The target is a transcriptional coactivator p15 (PC4) C-terminal domain-containing protein from Alphaproteobacteria: MSDEKNRPVQTFRDGNLKVAIWENTREDKTAYSVQFRRSYRDPDGQPREADTYYAGDLLRLSRLATQSYDRIGELRRADQSKMKPGRTSGHDQDRDR

The starting design is a 63-residue minibinder: SEVEVKLPLSFYVESDEELEAKIISLLRRMVEGLEEGVSEDERSPEAREQIAELRRIIAEFAS

In silico complex, binder last:
Amino acid sequence: MSDEKNRPVQTFRDGNLKVAIWENTREDKTAYSVQFRRSYRDPDGQPREADTYYAGDLLRLSRLATQSYDRIGELRRADQSKMKPGRTSGHDQDRDR
Amino acid sequence: SEVEVKLPLSFYVESDEELEAKIISLLRRMVEGLEEGVSEDERSPEAREQIAELRRIIAEFAS
């Protein structure tokens, strides 16, 4: 789906491999999409991307996967921090002693 | 003989548990692709090291 706002919140690269992370907020939820791509040049010199990989690419892909895991964890913890600190002021109201 | 592995590696997650499961599944598919594409006799030292490293990473996630 092409979209003017479609910009990743994070991109990691390793040579001709990359991973892109998009953040989507649906109603009251934040979700993440993760997409791996391999870039190459066709015989005419035009840049292209593929979702097929050679065996030699797989360790680098695994490192990109690990980076994506860590980054999404960071983003989710940051999002949770924004939601959680604002809930503390109501504790004294439960004083129906 | 270098094997081309067809891995459409895009996925969507809404929770930390889902993310971890998806990453583990992806890494296991990478190992499966490496092991299925090359017989043990033809596997280079570099490929053996790649498989071992991937299995180590998987173990870290599954721990």

The site spans a target strand around Y32 to F36, a loop from D51 to Y54, and a helical surface from A55 onward. The binder's extended N-terminal segment follows the loop and strand, while its two helices lie against the helical surface. Below, target residues are identified as such, and all others belong to the binder.

None of these binders has been made or tested, so every structure and outcome is a prediction.

## V13->F

Does V13->F affect how the starting design binds? It doesn't appear to in the predictions. This strand position keeps its backbone hydrogen bond to target Y32, and the ring also reaches target S33, V34 and I72. The extra contact brings no evident benefit, so the starting design remains the current lead.

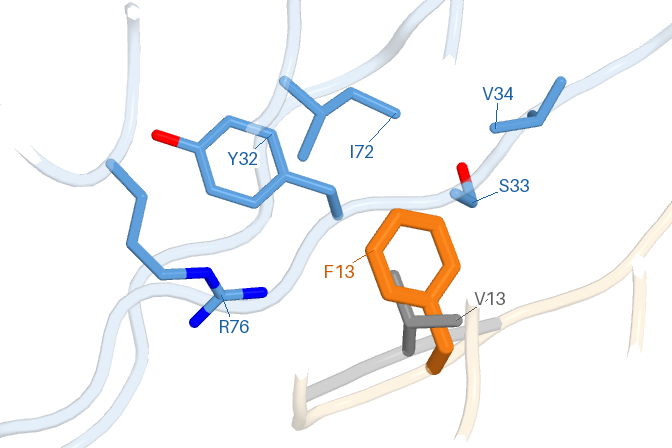
V13->F beside target Y32, V34 and I72, with the old side chain gray, the new one orange and target residues blue. Only one of the repeated predictions is pictured each time, with dashes for its possible hydrogen bonds; the text goes by what most predictions agree on, which may be fewer bonds.

## V5->L

Would V5->L be preferred over the current lead? Yes, it is predicted to bind far better and becomes the lead. This loop position keeps its backbone bond to target Y53. Elsewhere, E4 gains a salt bridge to target R38 and S10 a hydrogen bond to target F36, while V3 and E14 lose hydrogen bonds. Leucine may reseat the segment, though its own contacts don't explain the gain.

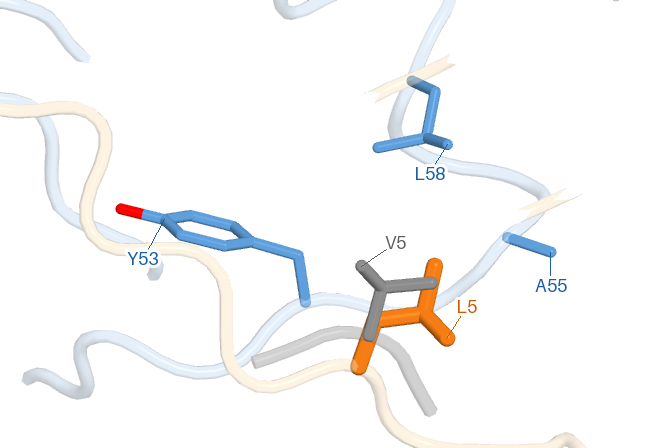
V5->L beside target Y53, A55 and L58.

## E2->N + V13->A + D16->P + Q50->L

What does E2->N + V13->A + D16->P + Q50->L do to affinity? Predicted affinity decreases. N2 and A13 lose packing against target Y54 and Y32, respectively, and proline removes the salt bridge to target R76. L50 adds nonpolar contacts, but the individual effects cannot be separated here.

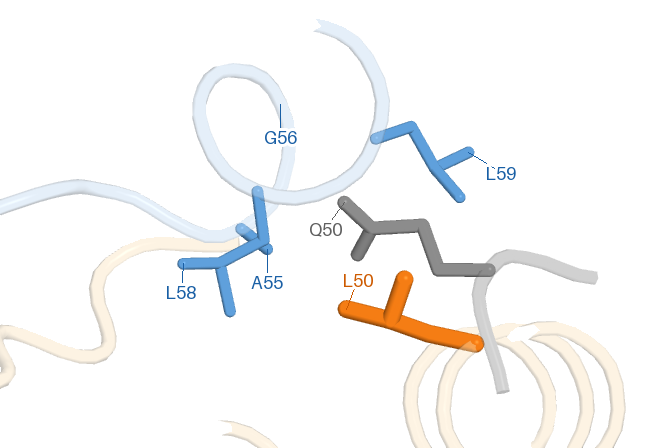
Q50->L beside target A55, L58 and L59.

## Q50->L

Is binding tighter or looser after Q50->L alone? It is predicted to be tighter, and the mutation is kept. In the second helix, glutamine's hydrogen bond to the target A55 backbone gives way to leucine packing against that residue, while contact with target L59 persists. This patch seems to prefer a nonpolar partner.

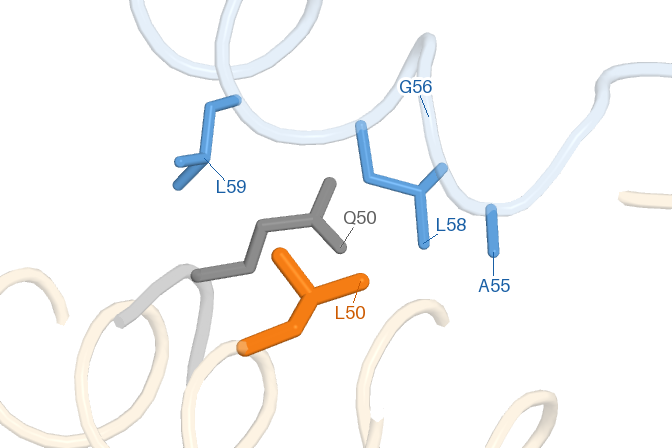
Q50->L near target A55, G56 and L59.

## V13->A

Would you agree that V13->A makes a better binder than the current lead? The prediction disagrees: it binds worse. The backbone bond to target Y32 survives, but the distant E4 salt bridge disappears. Alanine's weaker preference for strands may contribute; the local contacts offer no explanation.

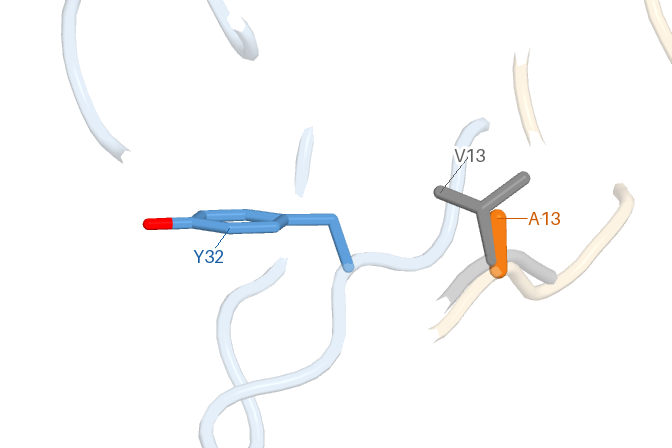
V13->A beside target Y32.

## E53->A

How does E53->A compare with the current lead? Its modelled binding is probably a match. Shortening this second-helix side chain removes most of its contact with target L59, suggesting that glutamate contributes little against that nonpolar residue.

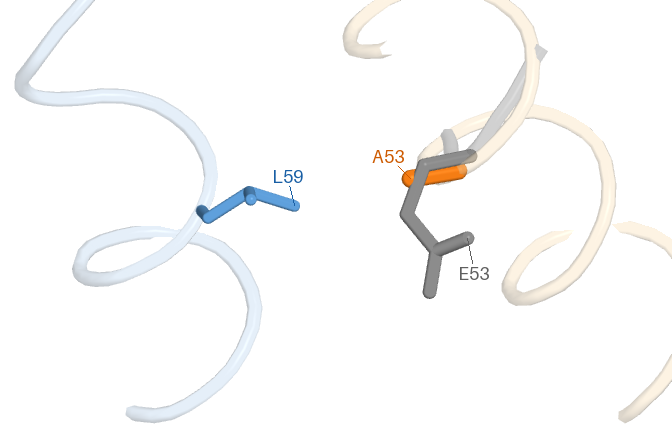
E53->A beside target L59.

## M30->T

Does M30->T affect binding? It seems to: predicted binding weakens sharply. Methionine reaches from the first helix to target L58 and L61, whereas threonine reaches only the former. A short, polar, beta-branched residue probably fills this hydrophobic space poorly.

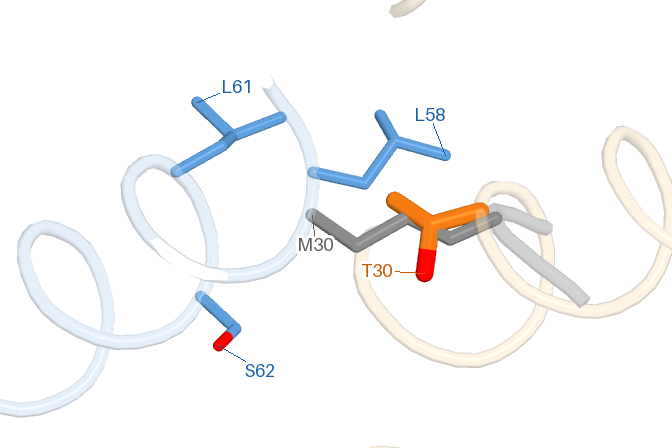
M30->T beside target L58, L61 and S62.

## E4->R

Would E4->R be preferred for engaging the target? No, neither design is predicted to bind better. The salt bridge to target R38 becomes a meeting of like charges, and contact with target T52 goes, though packing on target Y54 remains. That salt bridge appears dispensable.

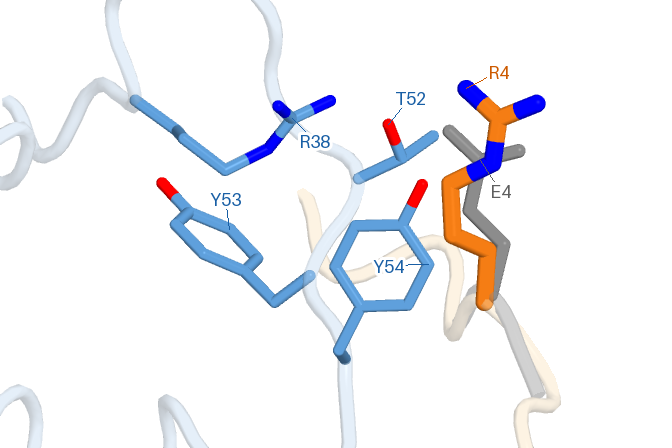
E4->R beside target R38, T52 and Y54.

## E2->N + V13->A + E14->P + I23->V

What happens to affinity with E2->N + V13->A + E14->P + I23->V? Computed affinity falls steeply. N2 and A13 change little in their contacts, but P14 loses a backbone hydrogen bond to target R76, and the shorter V23 scarcely reaches target A65 and Y69. Either loss could matter, and neither is isolated.

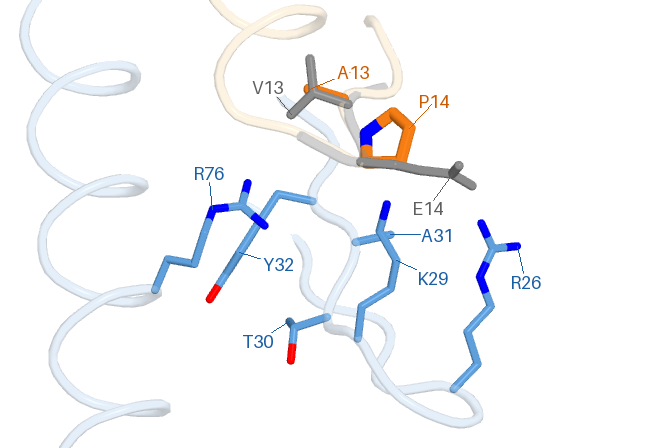
V13->A + E14->P near target T30, A31, Y32 and R76.

## E4->R + V13->A + L26->V + E53->A

Is binding tighter or looser after E4->R + V13->A + L26->V + E53->A? Neither, really, in the prediction. V26 withdraws from target F36 and A53 largely from target L59, while R4 loses the salt bridge but hydrogen-bonds to target Y54. Why the earlier cost of V13->A fails to show is unclear.

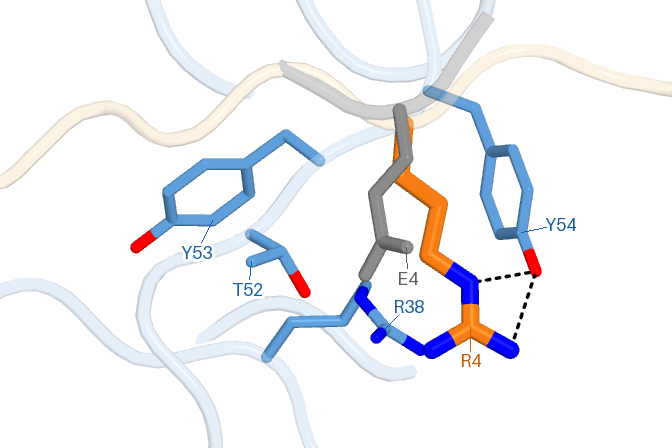
E4->R near target R38, T52 and Y54.

## L5->A + L27->K + M30->F + L34->K

Is it fair to call L5->A + L27->K + M30->F + L34->K an improvement? No, it is predicted to bind far worse, and it cannot be placed reliably on the target. The original side chains together cover target A55, L58, L61 and S62. Putting lysines against this largely nonpolar surface is a plausible problem, though the other mutations may share the blame.

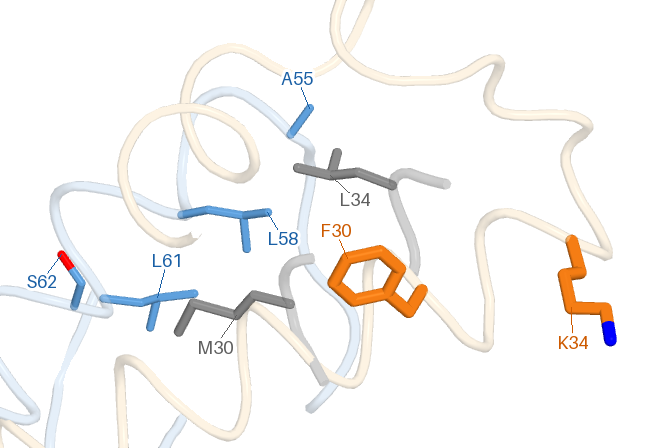
M30->F + L34->K, with the variant overlaid on the earlier design's pose, near target A55, L58, L61 and S62.

## E4->M + L5->V + S10->A + V13->A

How does E4->M + L5->V + S10->A + V13->A fare against the current lead? It probably matches it in predicted binding. M4 gives up polar bonds but still packs on the target loop, V5 leaves target L58, and A10 loses the bond to target F36. New backbone bonds from L9 to target F36 and R37 may compensate, so valine's disadvantage at position 5 seems to depend on context.

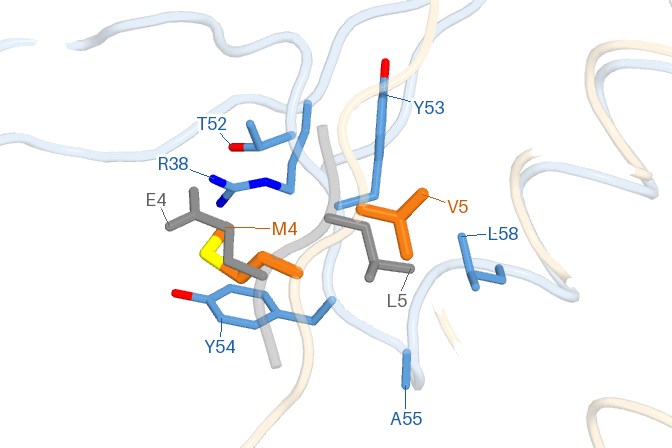
E4->M + L5->V beside target R38, T52, Y53, Y54 and L58.

## L19->F

Does L19->F change binding? Apparently so: modelled binding weakens. The ring keeps leucine's contacts with target Y69 and I72 and adds target V34 and S68, but L26 loses its hold on target F36. The extra bulk may disturb how the first helix sits.

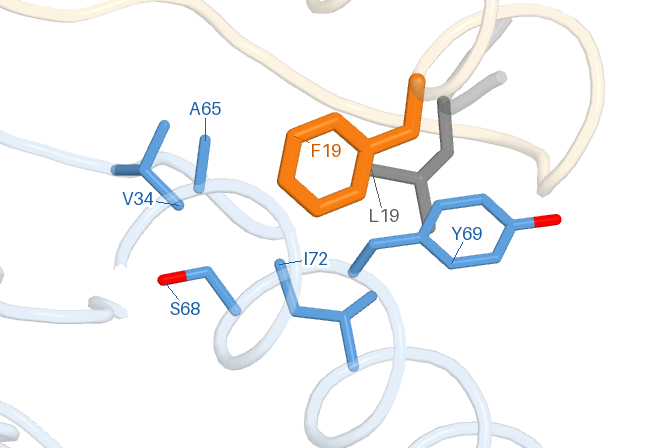
L19->F among target V34, S68, Y69 and I72.

## F61->D

Would F61->D be the preferred variant? No, the current lead is predicted to bind far better. Phenylalanine near the end of the second helix rests against target T66 and Y69, while aspartate makes no lasting contact. A small, charged group probably cannot replace that hydrophobic cover.

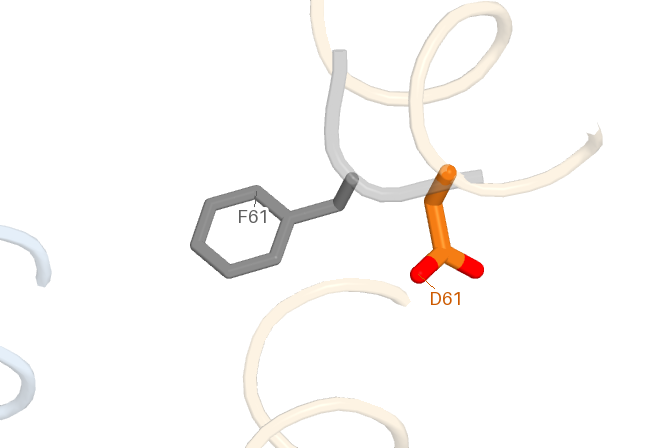
F61->D, with the old binder overlaid on the new pose and no target residue near enough to draw.

## F61->Y

What effect does F61->Y have on affinity? Predicted affinity decreases. The ring still meets target Y69, but a hydrogen bond replaces the packing on target T66. That bond may not repay the cost of taking the hydroxyl out of water.

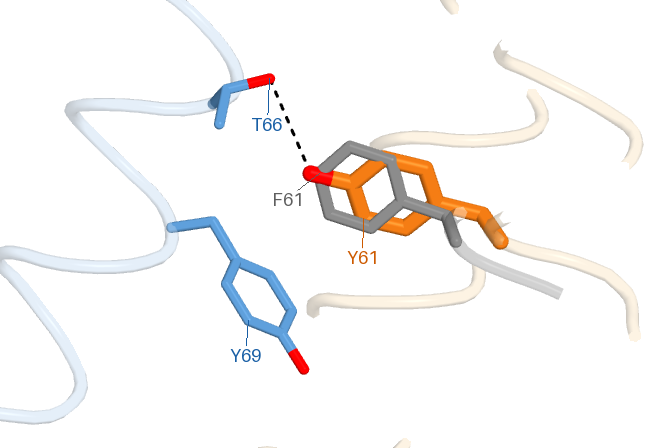
F61->Y beside target T66 and Y69.

## E4->P + V13->A + E18->D + F61->M

Does E4->P + V13->A + E18->D + F61->M tighten or loosen binding? It is predicted to loosen it greatly. P4 loses the polar bonds to target R38 and T52, M61 keeps only target Y69, and position 18 stays off the interface. Proline may constrain the loop awkwardly, but no single cause is established.

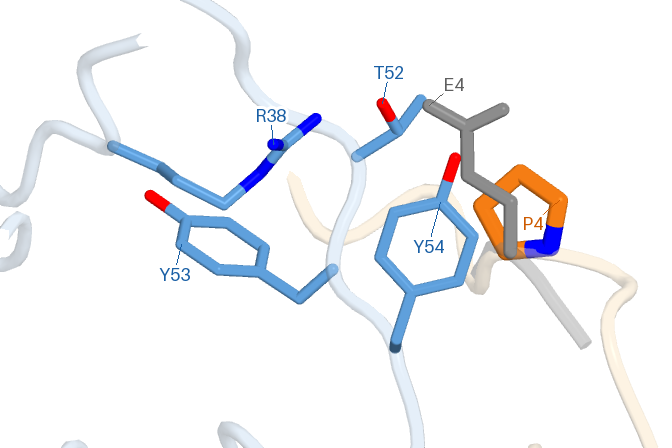
E4->P beside target R38, T52 and Y54.

## L50->F

Would you agree that L50->F beats the current lead? The prediction says it binds far worse. The ring trades target A55 for target L58 while retaining target L59, and L5, L7 and E53 all lose packing. Since leucine improves on glutamine here, the trouble is probably the ring's size or shape.

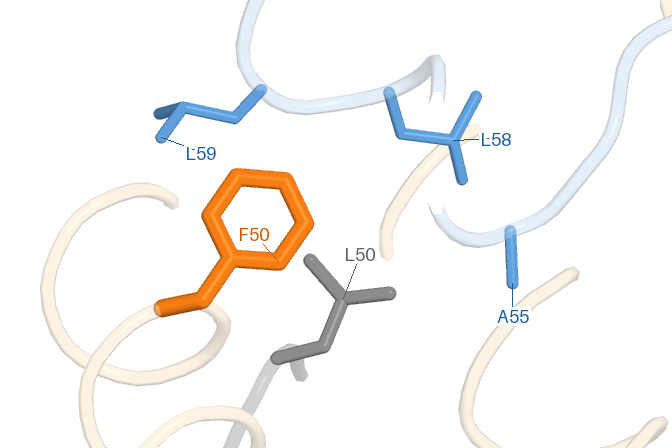
L50->F beside target A55, L58 and L59.

## L5->Y + L26->V + E53->A + F61->M

How does L5->Y + L26->V + E53->A + F61->M compare with the current lead? It probably outperforms it in predicted binding, and all four mutations carry forward. Y5 keeps the backbone bond to target Y53 and packs against target Y54 and A55 instead of target L58. V26 still meets target F36 and M61 target Y69, while A53 only grazes target L59. Tyrosine is a tempting explanation, but no variant isolates it.

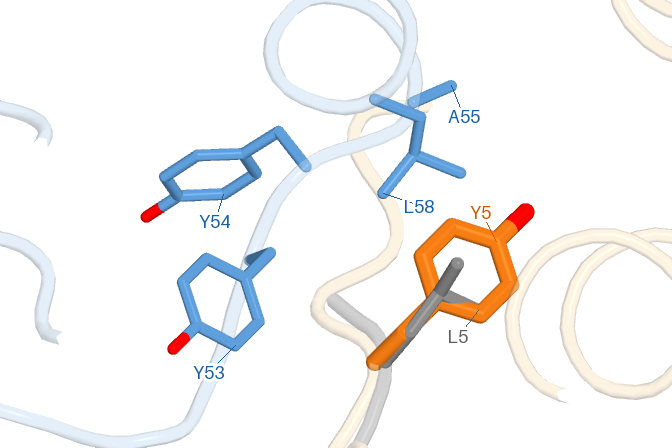
L5->Y beside target Y53, Y54, A55 and L58.

## K6->R

Does K6->R affect binding? It doesn't appear to in the prediction, so lysine stays. Both side chains form a salt bridge with target D51 and lie against target T52, suggesting that either positive residue suits this loop position.

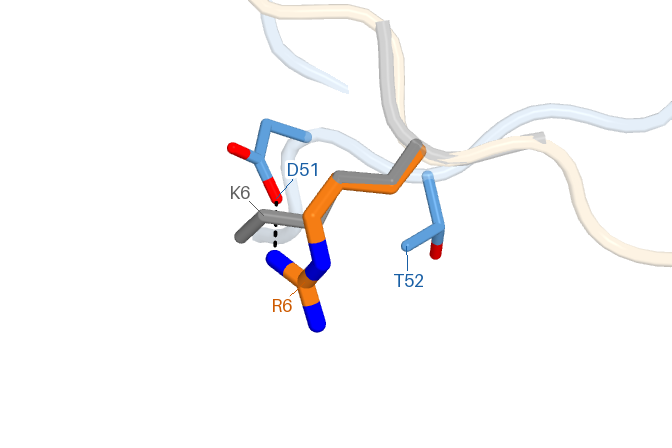
K6->R beside target D51 and T52.

## What the predictions favor

The best design carries V5->Y + L26->V + Q50->L + E53->A + F61->M and is predicted to bind far better than the start: SEVEYKLPLSFYVESDEELEAKIISVLRRMVEGLEEGVSEDERSPEARELIAALRRIIAEMAS

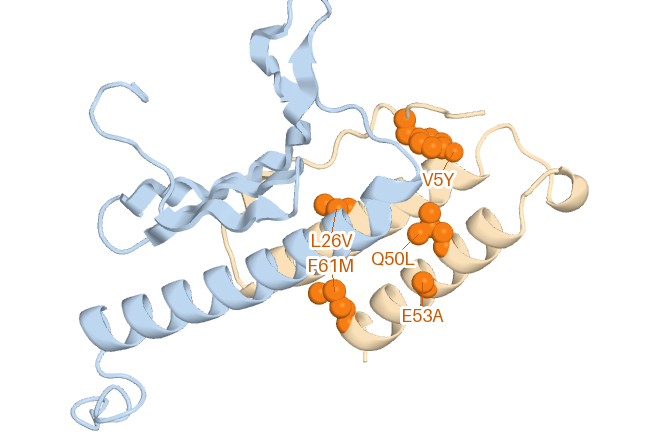
The final complex, with the target pale blue, the binder pale orange and side chains that differ from the start as orange spheres.

The favored design pairs its extended backbone with target Y53, D51, V34 and Y32 through positions 5, 7, 11 and 13. The predictions favor a sizeable residue at 5, either leucine or, with its accompanying mutations, tyrosine. Valine or phenylalanine is safer than alanine at 13, while the negative charges at 4 and 53 appear optional.

On the helices, they favor nonpolar side chains of fitting size: leucine at 50 against target A55 and L59, methionine at 30 against target L58 and L61, and leucine at 19 against target Y69 and I72. Position 61 suits phenylalanine, or methionine in the final combination. They disfavor phenylalanine at 19 or 50, threonine at 30, and aspartate or tyrosine at 61. On weaker evidence, drawn only from combined mutations, they also discourage lysines at 27 and 34 and prolines at 4, 14 or 16.